The binder covers a stretch of β-sheet on a DUF6301 family protein from Nocardia, together with nearby loops, a helix and the acidic tail at the target's C-terminus. The sheet mixes charged side chains with hydrophobic and aromatic ones, and the binder, a miniprotein of 86 residues, lays its third helix across it.

The target sequence, which may be one domain of the protein, is: MRIEIDKVADKVGVAARFDWTWTDADLEPFCAAAGWQIAEHHALGTRPTTDLKLARPEAHWLGKGGLGKHIVVFLIDRPLAIDGETVRDLHDRFADTSAAIEAMLGRPTHRKAGSDGEVRWDLPKFVIRLRLRKDSIGLELVNPAHQAWLDAPDEEDL

The starting binder is: SREEEIAEAGKLLKKLSEPNVEILQEIVEIMKKYPLSSLEIEAYFYALLEDRGVPKNYNLKKFFSFILAYSFSPEEIKEALEERVS

Co-folded model of the target and the binder:
Amino acid sequence: MRIEIDKVADKVGVAARFDWTWTDADLEPFCAAAGWQIAEHHALGTRPTTDLKLARPEAHWLGKGGLGKHIVVFLIDRPLAIDGETVRDLHDRFADTSAAIEAMLGRPTHRKAGSDGEVRWDLPKFVIRLRLRKDSIGLELVNPAHQAWLDAPDEEDL
Amino acid sequence: SREEEIAEAGKLLKKLSEPNVEILQEIVEIMKKYPLSSLEIEAYFYALLEDRGVPKNYNLKKFFSFILAYSFSPEEIKEALEERVS
């Protein structure tokens, strides 16, 4: 599998220069700056079409009530099968992408190794997360307030 | 067997609060129309959880890890929700 690292780096740059307010007003200007088309609205958010050469070139703006929480950008199509070669390839592409972002932003704020790996940069107006899952690699642009809520300890379950 | 996996998912769901279950039911309806990746399911769930003021808990993490590891369909998640109340 292949990631278009030059396009990922471009989107990181667009995000770093964007004047985030994390309101619904951000969606159209950010998509315009990123070269994305707003294609679909649904009950849980908005699904722009990205400029990546994928079968499903999708991103998701997640937010409700006028407050944006994060944007998820898919960097690969879902693999047809999850075998050892696919898992290794996902890890290699994750590492390549992480290195390219680190070259732009410097040392990450946080790293998590493993099958659900993450590399994260905390910037003043937004958080960038590169996330590895069994069937995907995603770039996430996160509202710092939402990230702070995510970082808070879980409540004890009864 | 798949029946045993669905029953185990139901046990995990039994530990979730009713607002957690309601959010999951909404996402299951979206999954029927729009196939979602594991990243999307997780992201939508936590966004809704925060938006509605519903507390996080560690059983959510266990449940999501389980259904994604076993590639549950929306229909199987719905079946596990029914097992929760059996």

However plausible they look, all the structures and binding effects here are computed, and none is measured. Each mutant is built on the running best and compared with it.

Good or bad for predicted binding: P35N, L39K, A43Y and K56R together? Very bad, and the starting design stays. In that design, the binder's Pro35 backbone hydrogen-bonds to target Arg56, and its Lys56 bonds to backbone around target Trp149. On the binder's third helix, Leu39 lies against target Phe74, Arg131 and Arg133, and Ala43 against target His70. The mutant cannot be placed reliably on the target, so its contacts are unknown. A lysine facing arginines or a tyrosine in an alanine's space could be the trouble, but no single substitution can be blamed.

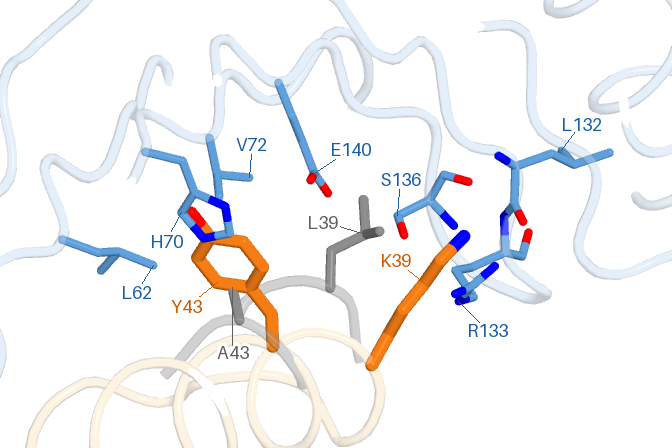
L39K and A43Y are overlaid on the starting pose near target His70, Val72 and Arg133, with old side chains in gray, new ones in orange and target residues in blue. Only one of the repeated predictions is pictured each time, with dashes for its possible hydrogen bonds; only those that persist from model to model count as bonds in the text.

What is the expected binding outcome of N59T? Probably unchanged binding, and the substitution is not kept. Asn59, early in the binder's fourth helix, hydrogen-bonds to Asp157 in the target's tail. Threonine only grazes that residue, which suggests the bond contributes little.

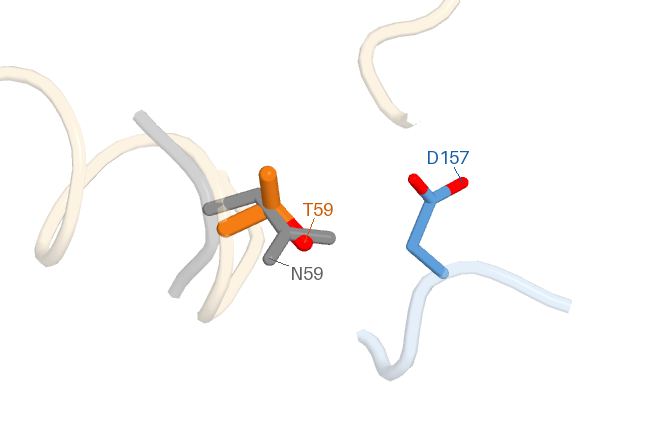
N59T is shown with target Asp157.

Is complex formation predicted to be favoured or disfavoured by N59Q? Neither, so the binder keeps Asn59. Glutamine carries the same amide on a longer arm and rests against target Asp157 without the hydrogen bond. Again, the bond seems dispensable.

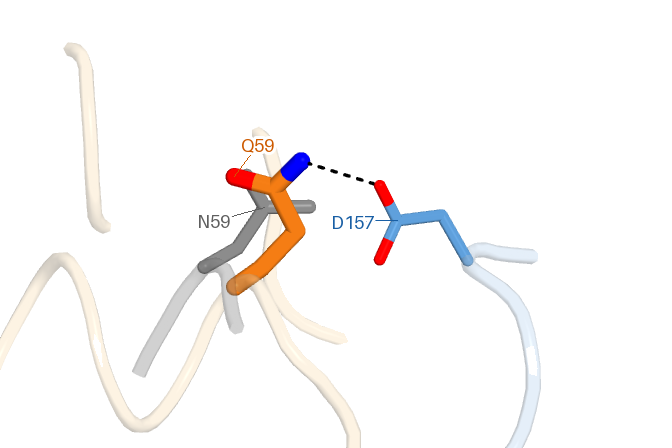
N59Q is shown with target Asp157.

Is the N57T mutant expected to hold onto the target as well as before? Yes, and far better, so it becomes the running best. Asn57, in the loop before the binder's fourth helix, merely leans on target Asp157. Threonine keeps that contact and adds a hydrogen bond, while the backbone of binder Tyr58 and Asn59 now bonds to Asp157 too. Farther away, binder Pro35 settles against target Arg56. The likely explanation is that threonine helps arrange the start of the helix, where exposed backbone NH groups suit an acidic partner.

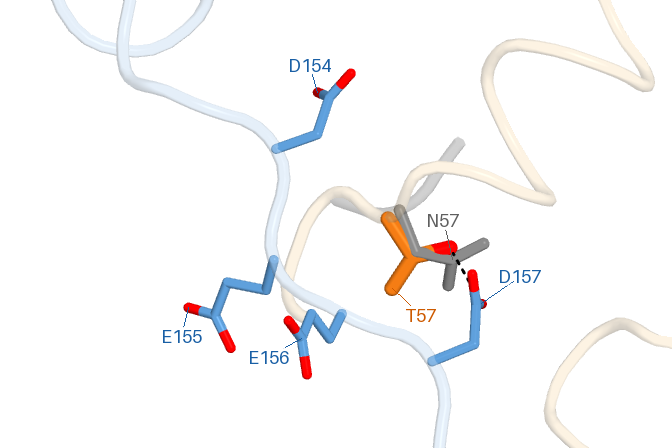
N57T is shown beside the target's tail, Asp154 to Asp157.

Good or bad for predicted binding: Y58P? Neither good nor bad, and the running best is unchanged. The binder's Tyr58 uses its backbone to bond to target Glu155 and Asp157. Proline has no NH to donate and lies against target Asp154 instead, while binder Lys56 loses touch with target Leu150. Proline often fits well in the first turn of a helix, which may offset the losses.

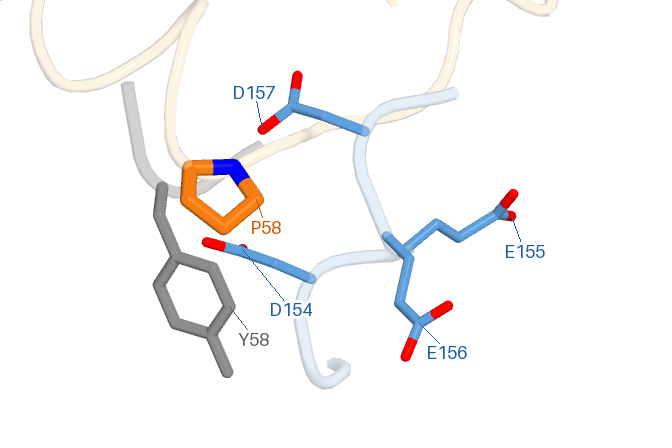
Y58P is shown with target Asp154, Glu155, Glu156 and Asp157.

What is the expected binding outcome of N59R? Probably diminished binding, so it is dropped. An arginine beside target Asp157 looks attractive, but no salt bridge forms. The backbone bond and packing at binder position 59 remain, while the side-chain bond and the backbone bond from binder Tyr58 disappear. Other mutants give up those bonds without harm, so the contacts do not fully explain the decline. A positive charge may sit poorly at the start of a helix.

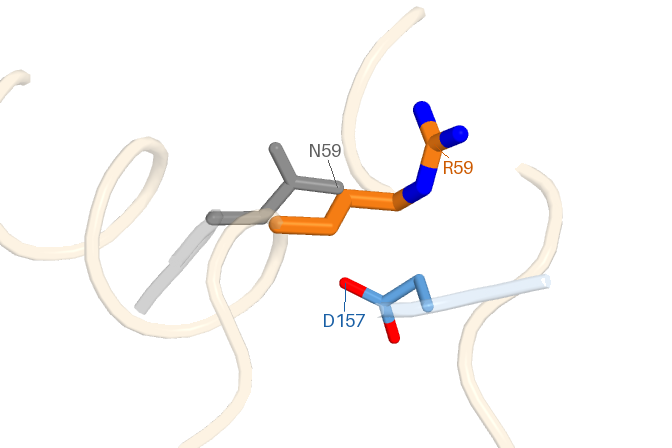
N59R is shown with target Asp157.

Is complex formation predicted to be favoured or disfavoured by D51L? Disfavoured, and Asp51 stays. This residue, toward the end of the binder's third helix, forms a salt bridge with target Lys69. Leucine can only rest against target Lys64, and binder Pro35 also slips off target Arg56. A spot flanked by lysines probably prefers a side chain that can accept a hydrogen bond.

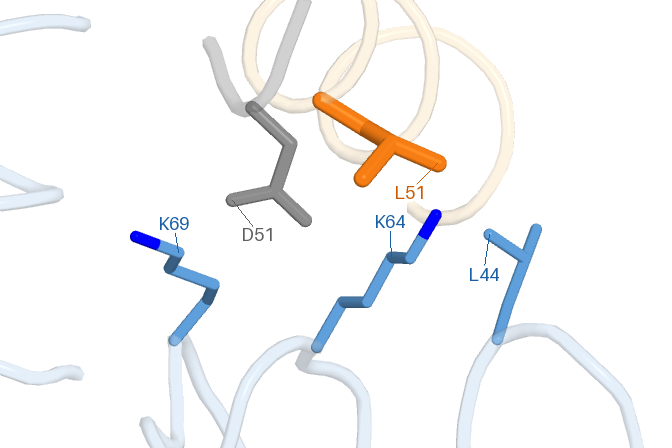
D51L is shown with target Leu44, Lys64 and Lys69.

Is the L39V mutant expected to hold onto the target as well as before? Yes, and even better, making it the running best, with Thr57 carried along. The binder's Leu39 lies against target Arg131 and Arg133. Valine keeps those contacts, adds target Ser136, Ile137 and Gly138, and lets its backbone hydrogen-bond to Arg131 and Ser136. One turn along, binder Ala43 gains a backbone bond to target His70 and contact with Val72. The shorter side chain apparently lets the helix sit closer to the sheet, outweighing losses that include the salt bridge from binder Glu50 to target Lys69.

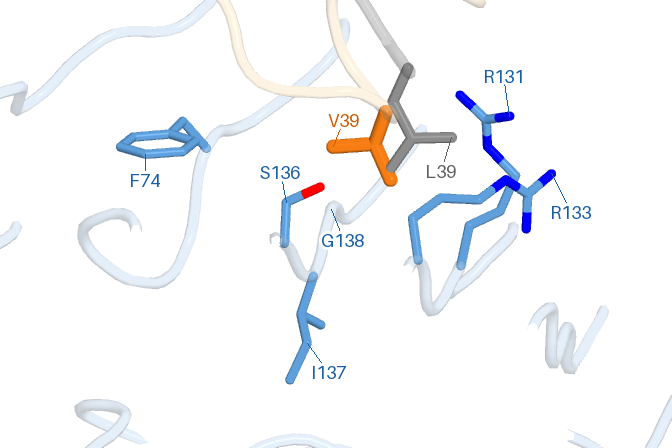
L39V is shown among target Phe74, Arg131, Arg133, Ser136, Ile137 and Gly138.

Good or bad for predicted binding: L36R? Very bad, and it is discarded. Leu36, in the loop before the binder's third helix, makes a backbone hydrogen bond to target Arg78. Arginine loses it and brings a positive charge close to target Arg47 and Arg56. Binder Tyr34, Ser37 and Ala43 also lose contacts on the sheet. Repulsion is the likely cause, and the salt bridges that binder Glu50 and Lys56 regain do not make up for it.

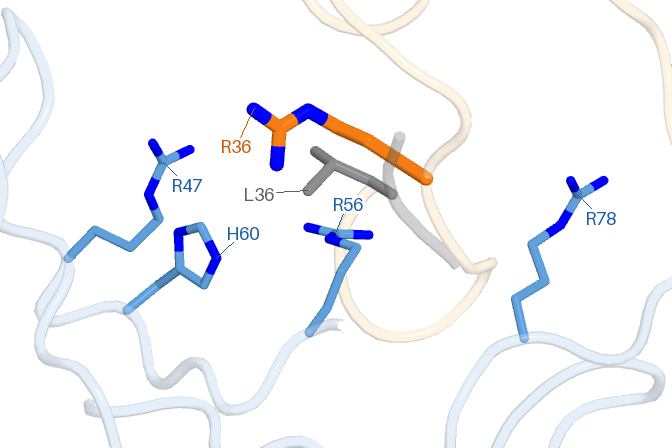
L36R is shown with target Arg47, Arg56, His60 and Arg78.

What is the expected binding outcome of P35L? Probably unchanged binding, so the running best stands. The binder's Pro35 bonds to target Arg56 through its backbone, whereas leucine only brushes target Arg56 and Arg78. Binder Leu36 loses its bond to Arg78, and binder Glu50 recovers its salt bridge to target Lys69. These backbone bonds in the loop appear to matter little.

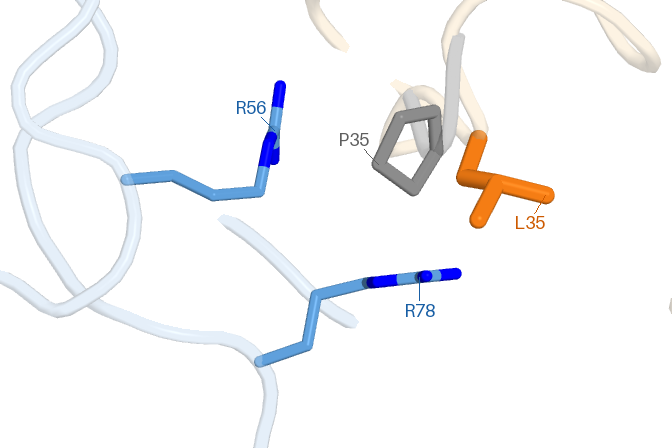
P35L is shown with target Arg56 and Arg78.

Is complex formation predicted to be favoured or disfavoured by S38Y? Strongly disfavoured, and Ser38 stays. At the start of the binder's third helix, this serine touches target Arg133 and bonds to target Asp135 through both side chain and backbone. Tyrosine loses the side-chain bond, and its binder neighbours Leu36, Ser37 and Val39 lose contacts with target Arg78, Phe74 and Arg131, respectively. Although contacts form elsewhere, the large ring probably pushes this end of the helix out of place.

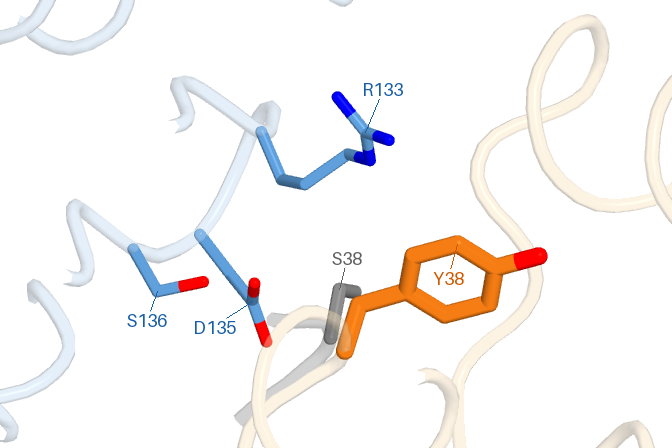
S38Y is shown with target Arg133, Asp135 and Ser136.

Is the mutant with P35L, A47V, D51N and Y58P expected to hold onto the target as well as before? Yes, and even better, so all four substitutions enter the running best. Midway along the binder's third helix, Ala47 touches only target Leu62, while valine also reaches Lys69, His70 and His146. Binder Asp51, by now just resting on target Lys64, becomes an asparagine that hydrogen-bonds to target Lys69, Lys64 and the backbone of Gly63. Binder Glu50 regains its salt bridge to target Lys69.

Binder Leu35 gives up proline's bond to target Arg56, and Pro58 lies against target Asp154 where tyrosine only skimmed the tail. Since P35L and Y58P each make little difference alone, fuller packing at 47 and polar contacts at 51 are plausible sources of the gain, though neither is tested separately.

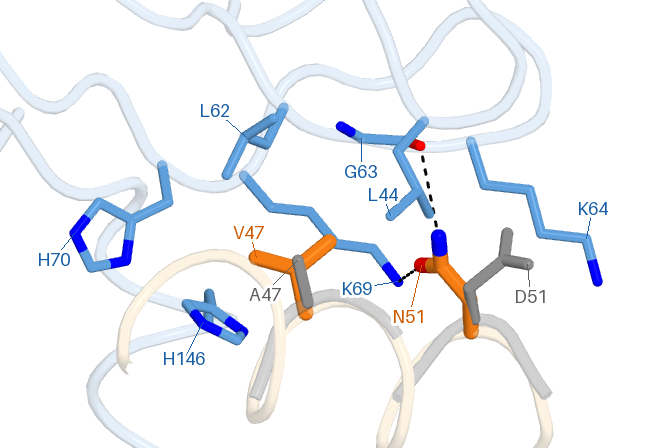
A47V and D51N are shown with target Leu62, Gly63, Lys64, Lys69, His70 and His146.

Good or bad for predicted binding: K33R, Y34F, L35W and S38A together? Neither good nor bad, and the set is not kept. At the end of the binder's second helix, Arg33 preserves lysine's salt bridge to target Glu40. Binder Phe34 loses tyrosine's hydrogen bond to that glutamate, but still lies against it and target Arg47, and adds His42. Binder Trp35, like leucine, hardly reaches the target. Binder Ala38 loses serine's side-chain bond to target Asp135, as tyrosine does. Unless the other substitutions compensate, small size seems to matter more at 38 than the hydroxyl.

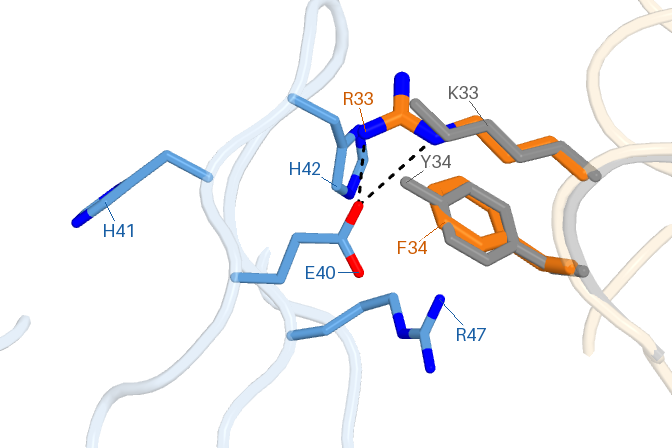
K33R and Y34F are shown with target Glu40, His41, His42 and Arg47.

What is the expected binding outcome of L60I? Probably unchanged binding, and Leu60 stays. This residue in the binder's fourth helix scarcely meets target Asp157, and isoleucine makes no lasting contact. Binder Val39 loses its packing against target Arg131, at no evident cost. A conservative swap at the fringe would be expected to do little.

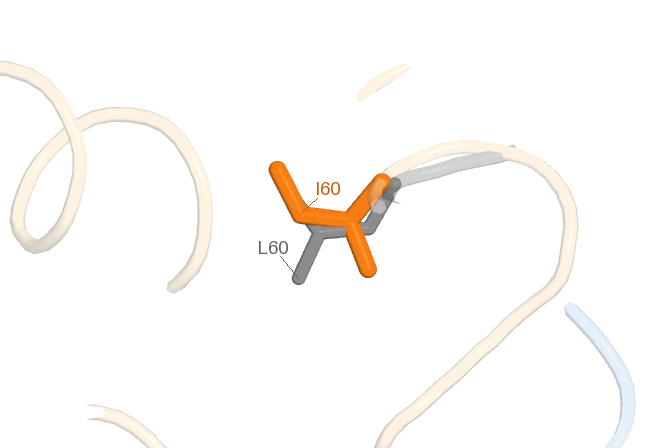
L60I is shown with no target residue near enough to draw.

Is complex formation predicted to be favoured or disfavoured by Y34W, E42P, V47F and T57S together? Strongly disfavoured, and none is kept. The binder's Glu42 forms salt bridges with target Arg131 and Arg133, whereas proline makes no steady contact and may distort the helix. Nearby, binder Ser37 and Ser38 lose contacts too. Binder Phe47 trades valine's contacts with target His70 and His146 for Gly63 and Lys64. Binder Trp34 leaves target Glu40 for His42 and a backbone bond to Arg56, while Ser57 keeps threonine's contacts with target Asp157. E42P is the leading suspect, but the substitutions cannot be separated.

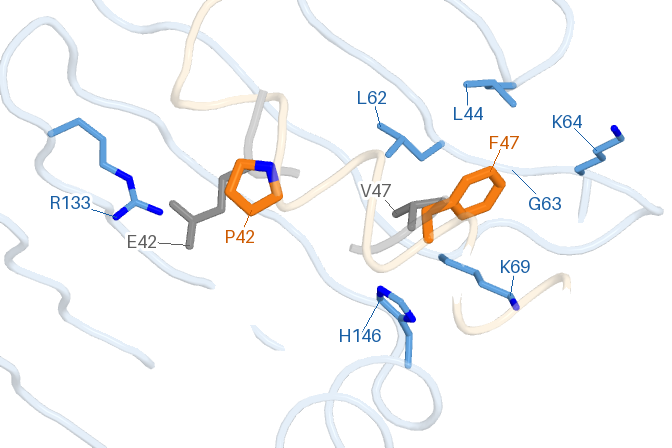
E42P and V47F are shown with target Leu62, Gly63, Lys64, Lys69, Arg133 and His146.

Is the E40Q mutant expected to hold onto the target as well as before? Yes, about as well, so the running best stays. The binder's Glu40 forms a salt bridge with target Arg56 and a hydrogen bond with His60, but sits near the like charge of target Glu58. Glutamine gives up all of these, keeping contact with target Phe74 and adding Val72, while a few neighbouring contacts shift. The lost attraction and relieved repulsion may roughly cancel.

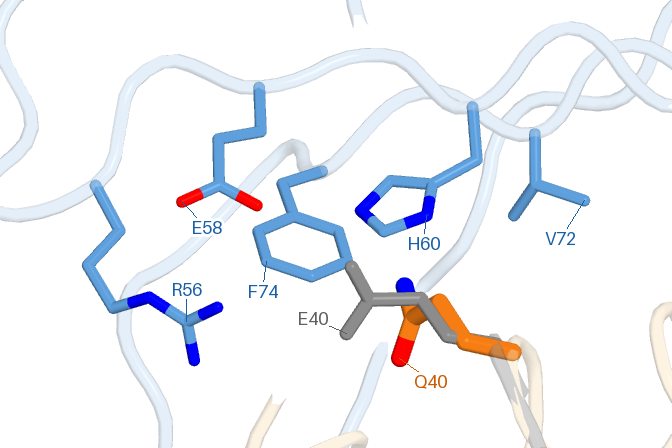
E40Q is shown with target Arg56, Glu58, His60, Val72 and Phe74.

The best design overall carries P35L, L39V, A47V, D51N, N57T and Y58P. It is predicted to bind far better than the starting design, with a confidently modelled interface.

Its sequence is: SREEEIAEAGKLLKKLSEPNVEILQEIVEIMKKYLLSSVEIEAYFYVLLENRGVPKTPNLKKFFSFILAYSFSPEEIKEALEERVS

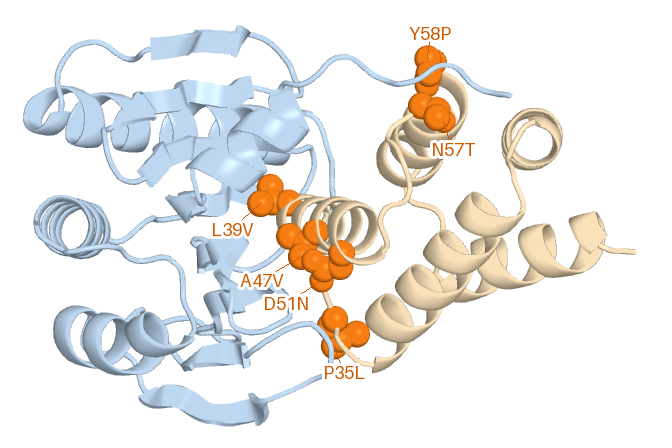
The whole final complex shows the target in pale blue and the binder in pale orange, with side chains that differ from the start as orange spheres.

The predictions favour a binder whose third helix lies close against the target's sheet. That means small residues at binder positions 38 and 43, and a compact valine at 39 beside target Arg131 and Arg133, which binder Glu42 pairs with. Binder Tyr44 meets target His42, Leu44, His60 and Leu62, while Tyr46, Leu49 and Glu50 cover target Trp149, although these positions are never varied. Valine at 47 and asparagine at 51 are favoured as part of a group, offering modest hydrophobic bulk and hydrogen bonding around target Lys69. At the tail, binder Lys56 bonds to the target's backbone, and threonine at 57, facing target Asp157, gives the largest predicted gain from a single substitution.

Binder positions 35, 40, 58 and 60 tolerate the changes tried, and 59 accepts neutral polar residues. The predictions argue against a positive charge at 36, an aromatic ring at 38, leucine at 51 and arginine at 59. Lysine at 39, proline at 42 and large rings at 43 or 47 also deserve caution, though they appear only in combinations that fare poorly.